User: A phenylalanine on a loop sits beside the helices of this site on the C_GCAxxG_C_C family probable redox protein from Eubacterium.

The target is: MENQVKEALQYYAKGYTCAQAVMCAYADEMDIDKTIFYKMAEGFGGGCGGMQEICGAVSAAFAIISFHYSDGNLDDGKSMRKTYAKIREAAGLFKEEFGSIVCKEVLDGNKPQAFKCGKKVRVAAEIVDRIITNNQLN

The starting minibinder, 74 residues long, is: GLSPLEQLKVMYKNVEKVPDKGWMKLFMDVVVIAIMNEDPDIKKQSLKVLRKMKKTFPNHAERVQRFIEYVKAN

In silico complex, binder last:
């Protein structure tokens, strides 16, 4: 678990977007080709396509949590309520730390700096680990 | 193992021995330590390593400088 947080930060240092960094850090644990996650997550960077809406690190965290809590039953899915509750829990933890899940409300306004999302990447991955570990223990 | 601060001190001593092709690994290590820890001593030592890296790896100085700015702002 701590290892995926470090991997997310390493990917972020390498130049991945905040969404790609978090998403790709869990690819091996989820047994999914990292390239698939890299492609899938790219559009969520910069708060979804640079719009500074929902934080890309948060969006990636939601996707990972959804994967772990969904029953994956294509014919009769029954996990939506549980998955939604976990997504709201993750959002609550992120809001507790940063006040919002919206990128422009979380970033330090006037300074478009590389690495501005570094703490957000760390915290998003930490929240993922916390929430998916609870599922694994159940 | 070594504490995060001790790791940064070892990195500082060895920056100039790292070949250009090794700069990203060193950079990743500093980024991880700096973002994982909100300790003022770690912040200060991270900046020392990063400033030495900027001088040692001129082809990568812009990216290193952008992270220096992050560390100073946080």
């Amino acid at each position: 678990m701590e290892n995926q947080v470090k991997e997310a930060l390493q990917y972020y240092a390498k130049g991945y977007t905040c969404a790609q960094a978090v998403m790709c850090a869990y690819a091996d644990e989820m047994d999914i080709d990292k390239t698939i996650f890299y492609k899938m997550a790219e559009g969520f960077g910069g708060g979804c396509g640079g719009m500074q809406e929902i934080c890309g690190a948060v969006s990636a965290a939601f996707a990972i949590i959804s994967f772990h809590y969904s029953d994956g039953n294509l014919d009769d899915g029954k996990s939506m309520r549980k998955t939604y509750a976990k997504i709201r829990e993750a959002a609550g933890l992120f809001k507790e730390e940063f006040g919002s899940i919206v990128c422009k409300e979380v970033l330090d306004g006037n300074k478009p700096q590389a690495f501005k999302c570094g703490k957000k990447v760390r915290v998003a991955a930490e929240i993922v680990d916390r929430i998916i570990t609870n599922n694994q223990l159940n | 193992g070594l504490s995060p601060l001790e790791q940064l001190k070892v990195m500082y001593k060895n920056v100039e021995k790292v070949p250009d092709k090794g700069w990203m690994k060193l950079f990743m290590d500093v980024v991880v330590i700096a973002i994982m820890n909100e300790d003022p001593d770690i912040k200060k030592q991270s900046l020392k390593v990063l400033r030495k890296m900027k001088k040692t790896f001129p082809n990568h100085a812009e990216r290193v400088q952008r992270f220096i700015e992050y560390v100073k702002a946080n």

How do they meet?

Expert: Binder helices 2 and 4 flank that phenylalanine, target F115. Helix 2 also lies along the target's V5 to K14 stretch and reaches its R122. Every structure and outcome here is computed, with no measurement behind it.

User: The first candidate has R66Q and F67Y in helix 4. Both original residues touch target F115, and R66 also meets target A114. What happens?

Expert: It ranks worse, so the start remains the working design. Y67 still touches target F115, but Q66 keeps only target A114. Less cover for the ring or the added hydroxyl could be responsible.

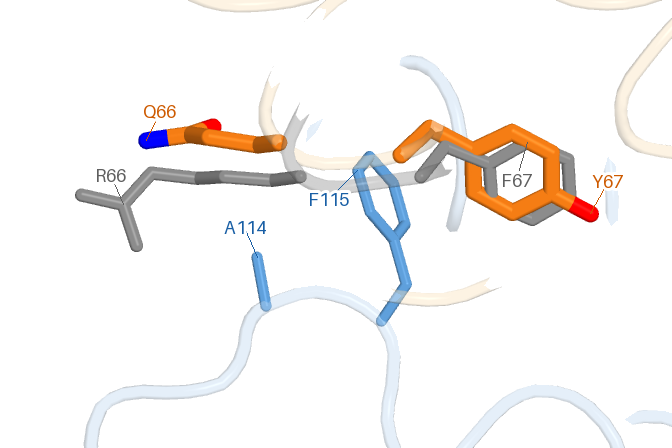
R66Q and F67Y beside target A114 and F115, with old side chains gray, new ones orange and target residues blue. Only one of the repeated predictions is pictured each time, with dashes for its possible hydrogen bonds; a bond that most other predictions lack is treated as absent in the text.

User: Binder E38, in a loop, forms salt bridges with target K119 and R122. What about E38K?

Expert: It is predicted to impair binding greatly, and no reliable pose emerges. Reversing the charge probably turns attraction to those positive residues into repulsion.

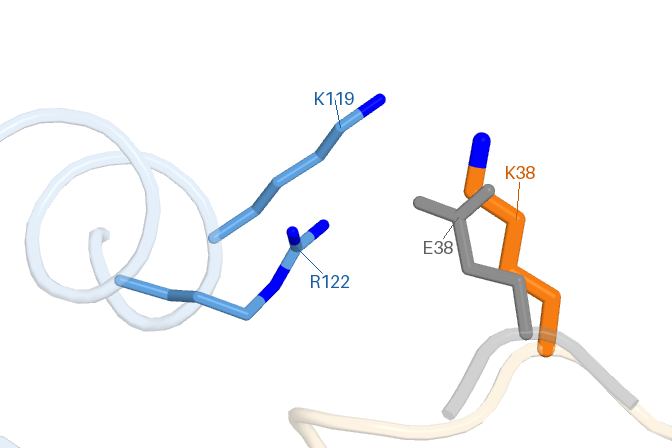
E38K with target K119 and R122.

User: And M36Y with N37Q? M36, on helix 2, rests against target V5, L9 and R122, while loop residue N37 grazes that arginine.

Expert: This candidate is inferior by the score. Y36 trades target L9 for M1 and gains a backbone hydrogen bond to target R122, while Q37 makes no lasting contact. Binder M28 and I35 lose some packing, so the rigid ring may fit less well than flexible methionine.

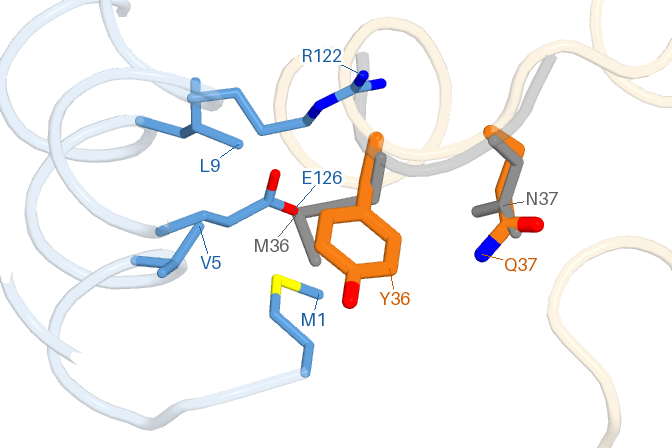
M36Y and N37Q with target M1, V5, L9, R122 and E126.

User: What does F67L do alone, replacing a ring that lies against target F115?

Expert: It ranks worse. L67 still reaches target F115, but binder R63 no longer does, and contacts along helix 2 shift. An aromatic ring probably supports this cluster better than leucine.

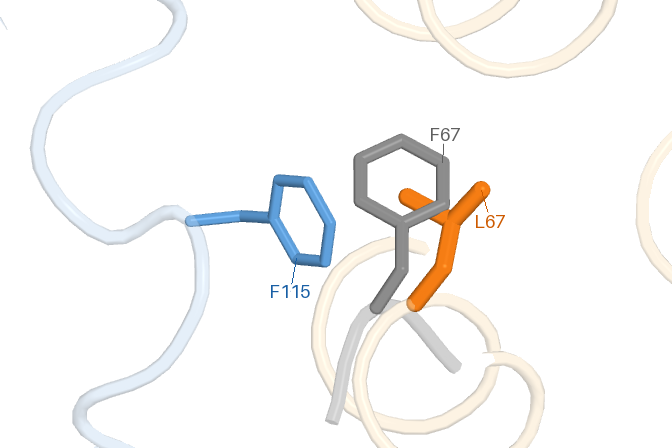
F67L beside target F115.

User: Next are V32I and R66K. V32, on helix 2, touches target K6 and L9, and R66 touches target A114 and F115.

Expert: The pair is predicted to impair binding. K66 keeps the same partners, whereas I32 exchanges target L9 for Q10. Losing that hydrophobic contact may matter, though neither mutation is tested alone.

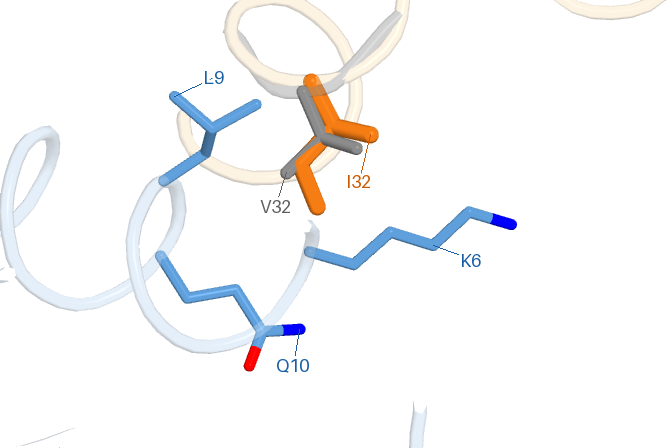
V32I with target K6, L9 and Q10.

User: How about Q45M with R63Y? Q45, on helix 3, has no regular target partner. R63, on helix 4, touches target F115 and hydrogen-bonds to the backbone of target A13 and K14.

Expert: This candidate ranks better and becomes the working design. Y63 bonds to the backbone of target A13 and G15 and lies against target F115, though binder E38 now sits near the like-charged target E97. Tyrosine plausibly suits the spot by offering both a ring and a hydroxyl. M45 stays off the interface but could contribute indirectly.

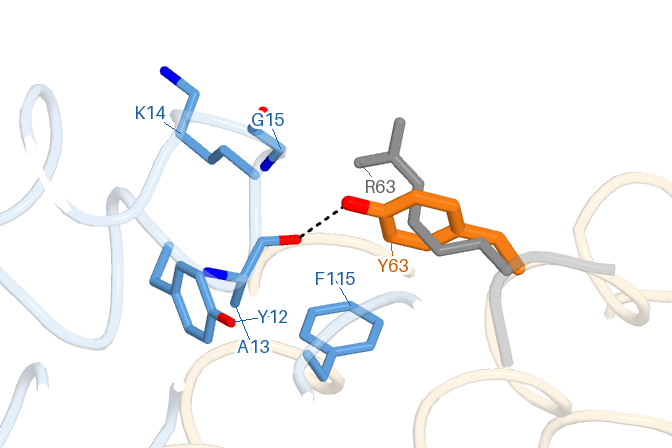
R63Y with target Y12, A13, K14, G15 and F115.

User: What of F27L with Y70H? F27, on helix 2, touches target A13 and F115. Y70, on helix 4, meets target F115, K116 and G118 and bonds to the backbone of target K119.

Expert: By the score it is far inferior, with no dependable placement on the target. Both side chains shrink, which may loosen the enclosure around target F115.

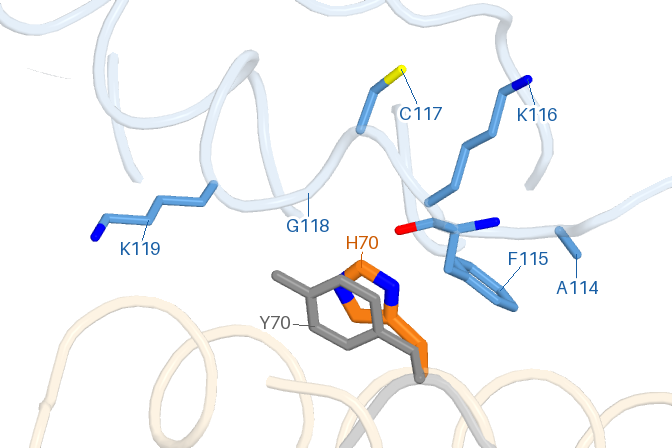
Y70H, laid onto the earlier design's pose, with target F115, K116, G118 and K119.

User: And V31K with F67G? V31, on helix 2, sits against target A13, and F67 against target F115.

Expert: It ranks far worse, and its pose is uncertain. Lysine probably brings charge into a tight nonpolar spot, while glycine removes a ring and tends to destabilize helices.

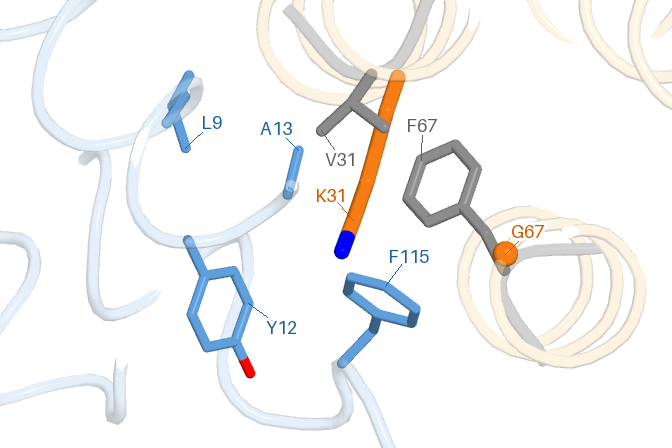
V31K and F67G, laid onto the earlier pose, with target L9, Y12, A13 and F115.

User: Binder M28, on helix 2, lies against target Q10 and K14. What does M28W do?

Expert: The mutation is predicted to impair binding severely. There is no trustworthy complex to inspect, but tryptophan may be too bulky so close to the target helix.

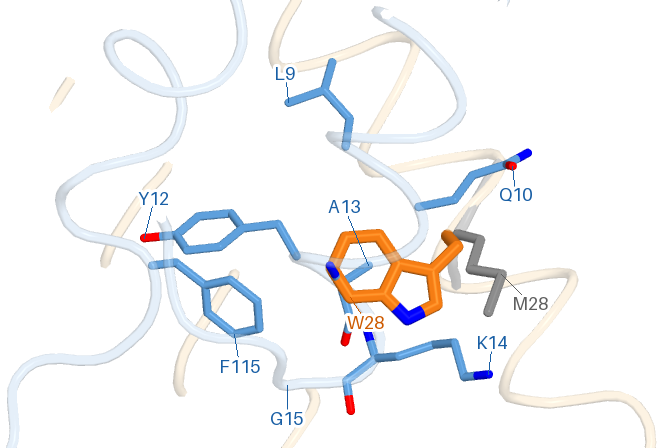
M28W, overlaid on the earlier pose, with target Q10, A13, K14 and their neighbors.

User: What about Y70L alone, replacing the tyrosine that meets target F115, K116, G118 and the K119 backbone?

Expert: It ranks far worse and finds no convincing pose. Leucine is hydrophobic but shorter, suggesting that this position needs tyrosine's reach, broad ring or hydroxyl.

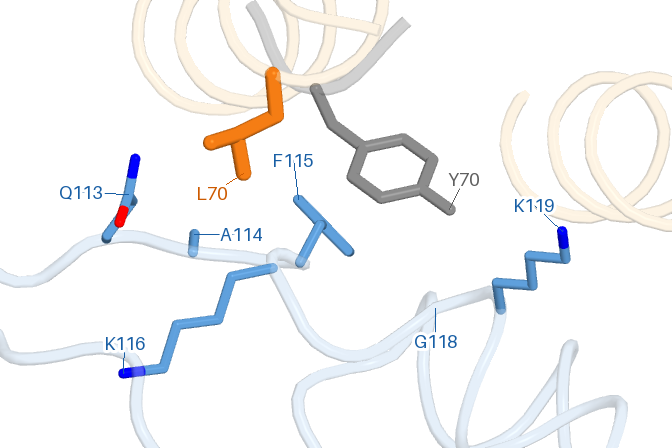
Y70L, overlaid on the earlier pose, with target F115, K116, G118 and K119.

User: And M28Q, at the methionine touching target Q10 and K14?

Expert: This is predicted to improve binding, and it joins the working design. Q28 stays against target Q10 and adds a hydrogen bond to its backbone. A slim polar side chain seems to fit where tryptophan does not, while making a bond that methionine lacks.

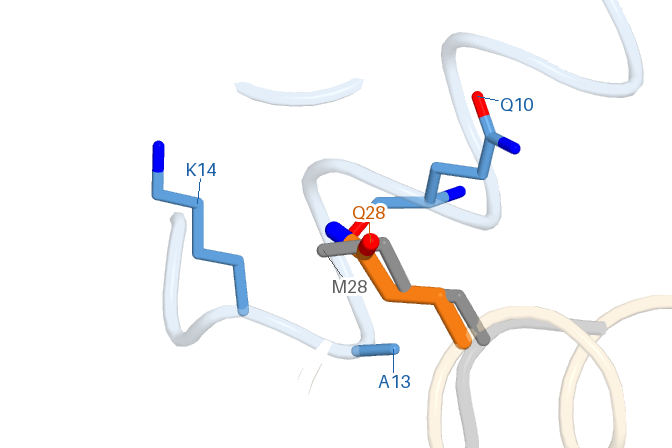
M28Q with target Q10, A13 and K14.

User: Next are I35F and A73Y. I35, on helix 2, touches target L9, G118 and R122, bonding to that arginine through its own backbone. A73, on helix 4, touches target K111 and P112.

Expert: The candidate is superior by the score, and both mutations carry forward. F35 keeps the backbone bond and the packing against target L9 and G118. Y73 only brushes target K111 and Q113, while binder N74 gains a hydrogen bond to that glutamine. F35 may better fill the space beside the target's glycine, but the credit cannot be divided.

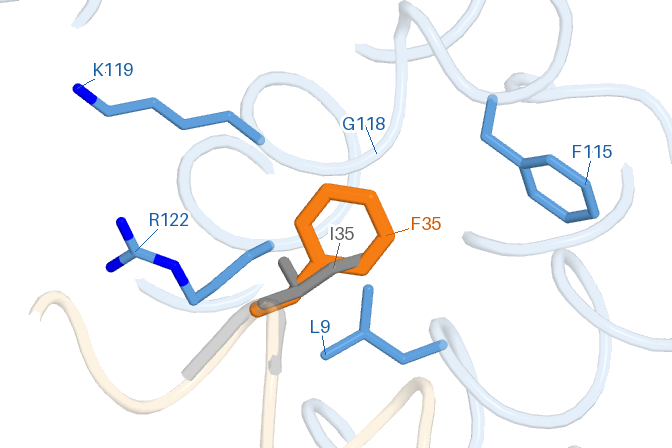
I35F with target L9, F115, G118, K119 and R122.

User: What if Y63R and Y73A restore two starting residues? Y63 meets target A13, G15 and F115, and Y73 skims target K111 and Q113.

Expert: That ranks worse, so both tyrosines stay. R63 retains only the bond to target A13, A73 grazes target K111, and binder R66 loses target F115. This supports a role for Y63, without isolating it.

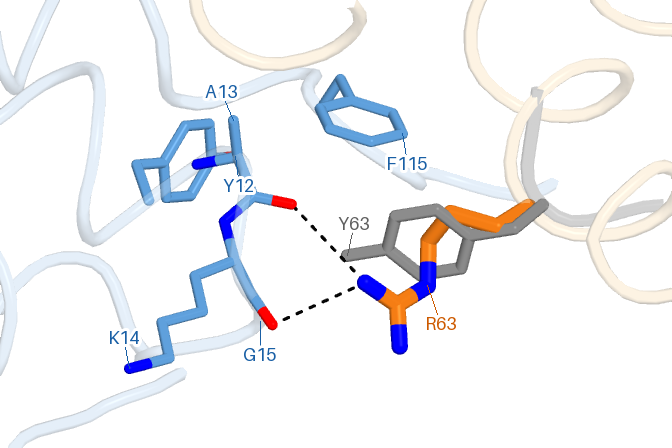
Y63R with target Y12, A13, K14, G15 and F115.

User: How do V31I and V32D fare? V31 touches target A13, and V32 touches target K6 and L9.

Expert: They are predicted to impair binding sharply, leaving the pose unresolved. Aspartate is probably a poor neighbor for target L9 despite the nearby lysine, and isoleucine may crowd target A13.

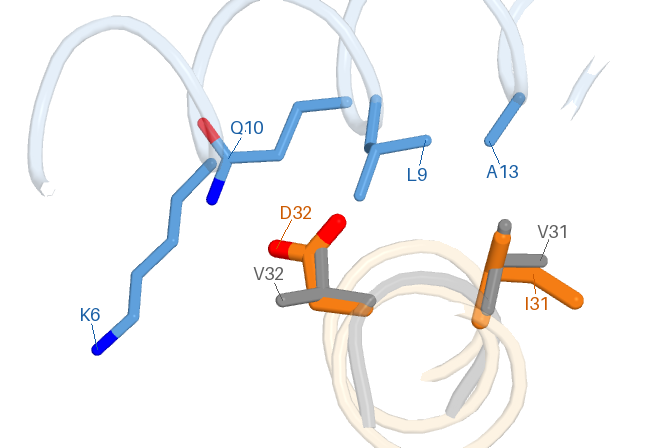
V31I and V32D, placed on the earlier pose, with target K6, L9, Q10 and A13.

User: And F27Y with V32F? F27 contacts target A13 and F115, while V32 contacts target K6 and L9.

Expert: This candidate is far inferior by the score and has no reliable pose. Both mutations add bulk where the helices may already fit closely, and burying a hydroxyl can be costly.

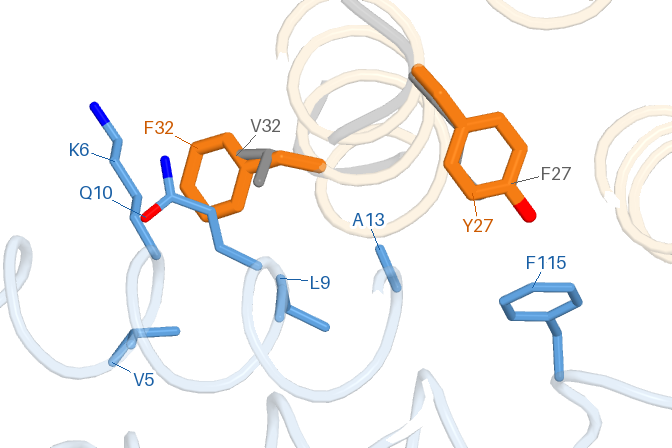
F27Y and V32F, placed on the earlier pose, with target K6, L9, A13 and F115.

User: What about V31T with F35P? V31 meets target A13, while F35 meets target L9 and G118 and bonds to target R122.

Expert: The pair ranks far worse, with no settled arrangement. Proline probably distorts helix 2, and threonine puts a polar group at a nonpolar contact.

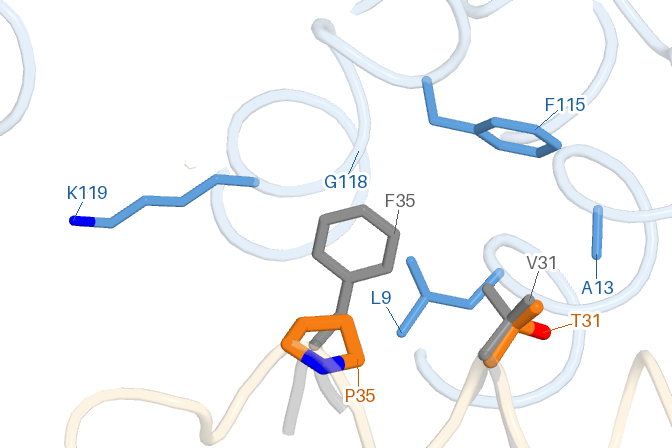
V31T and F35P, laid onto the earlier pose, with target L9, A13, F115 and G118.

User: And F35L with F67V? The original rings rest on target L9 and G118, and on target F115, respectively.

Expert: Together they are predicted to impair binding greatly. The smaller residues keep those partners, L35 also reaches target F115, and binder Y70 regains its bond to target K119. However, binder F27, Y63 and R66 all lose target F115, suggesting that the larger rings help organize the surrounding packing.

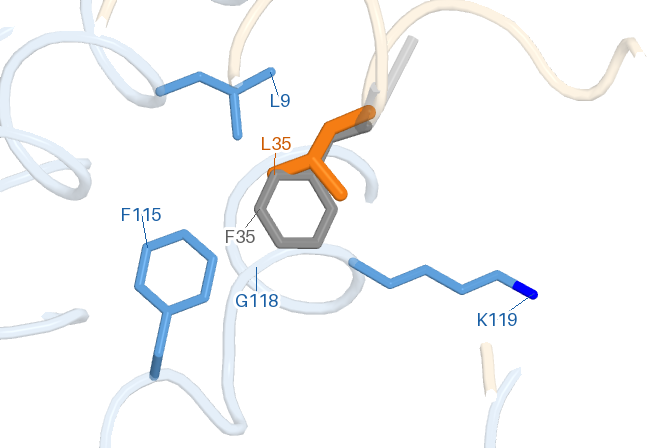
F35L with target L9, F115, G118 and K119.

User: Which design is best overall, and what does this target want?

Expert: The working design with M28Q, I35F, Q45M, R63Y and A73Y ranks far better than the start, and its interface is predicted with confidence.

Its sequence is: GLSPLEQLKVMYKNVEKVPDKGWMKLFQDVVVIAFMNEDPDIKKMSLKVLRKMKKTFPNHAEYVQRFIEYVKYN

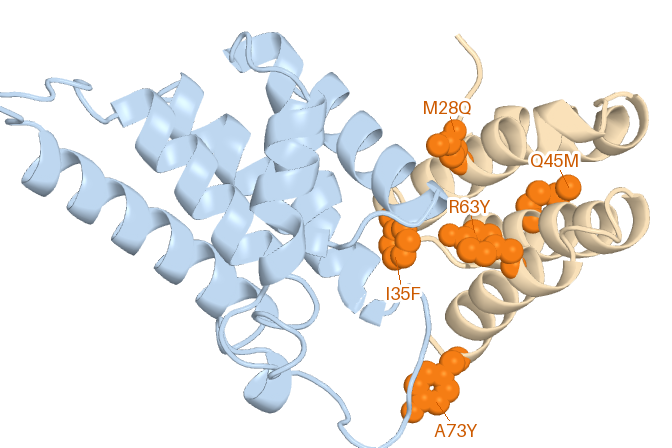
The final complex, with the target pale blue, the binder pale orange and side chains that differ from the start as orange spheres.

The predictions favor an aromatic enclosure for target F115, built from binder F27, Y63, F67 and Y70, with R66 alongside. Along helix 2, they favor compact valines at 31 and 32 against target A13 and L9, with the larger hydrophobic F35 and M36 nearby. Polar groups are favored where they have partners: binder Q28 and Y63 bond to the target's backbone, and binder E38 pairs with target K119 and R122.

They disfavor a positive charge at binder position 38, a bulky ring at 28, and leucine in place of the rings at 67 or 70. Paired mutations also suggest, less directly, avoiding charge or extra bulk at 31 and 32, and proline or glycine within the contacting helices.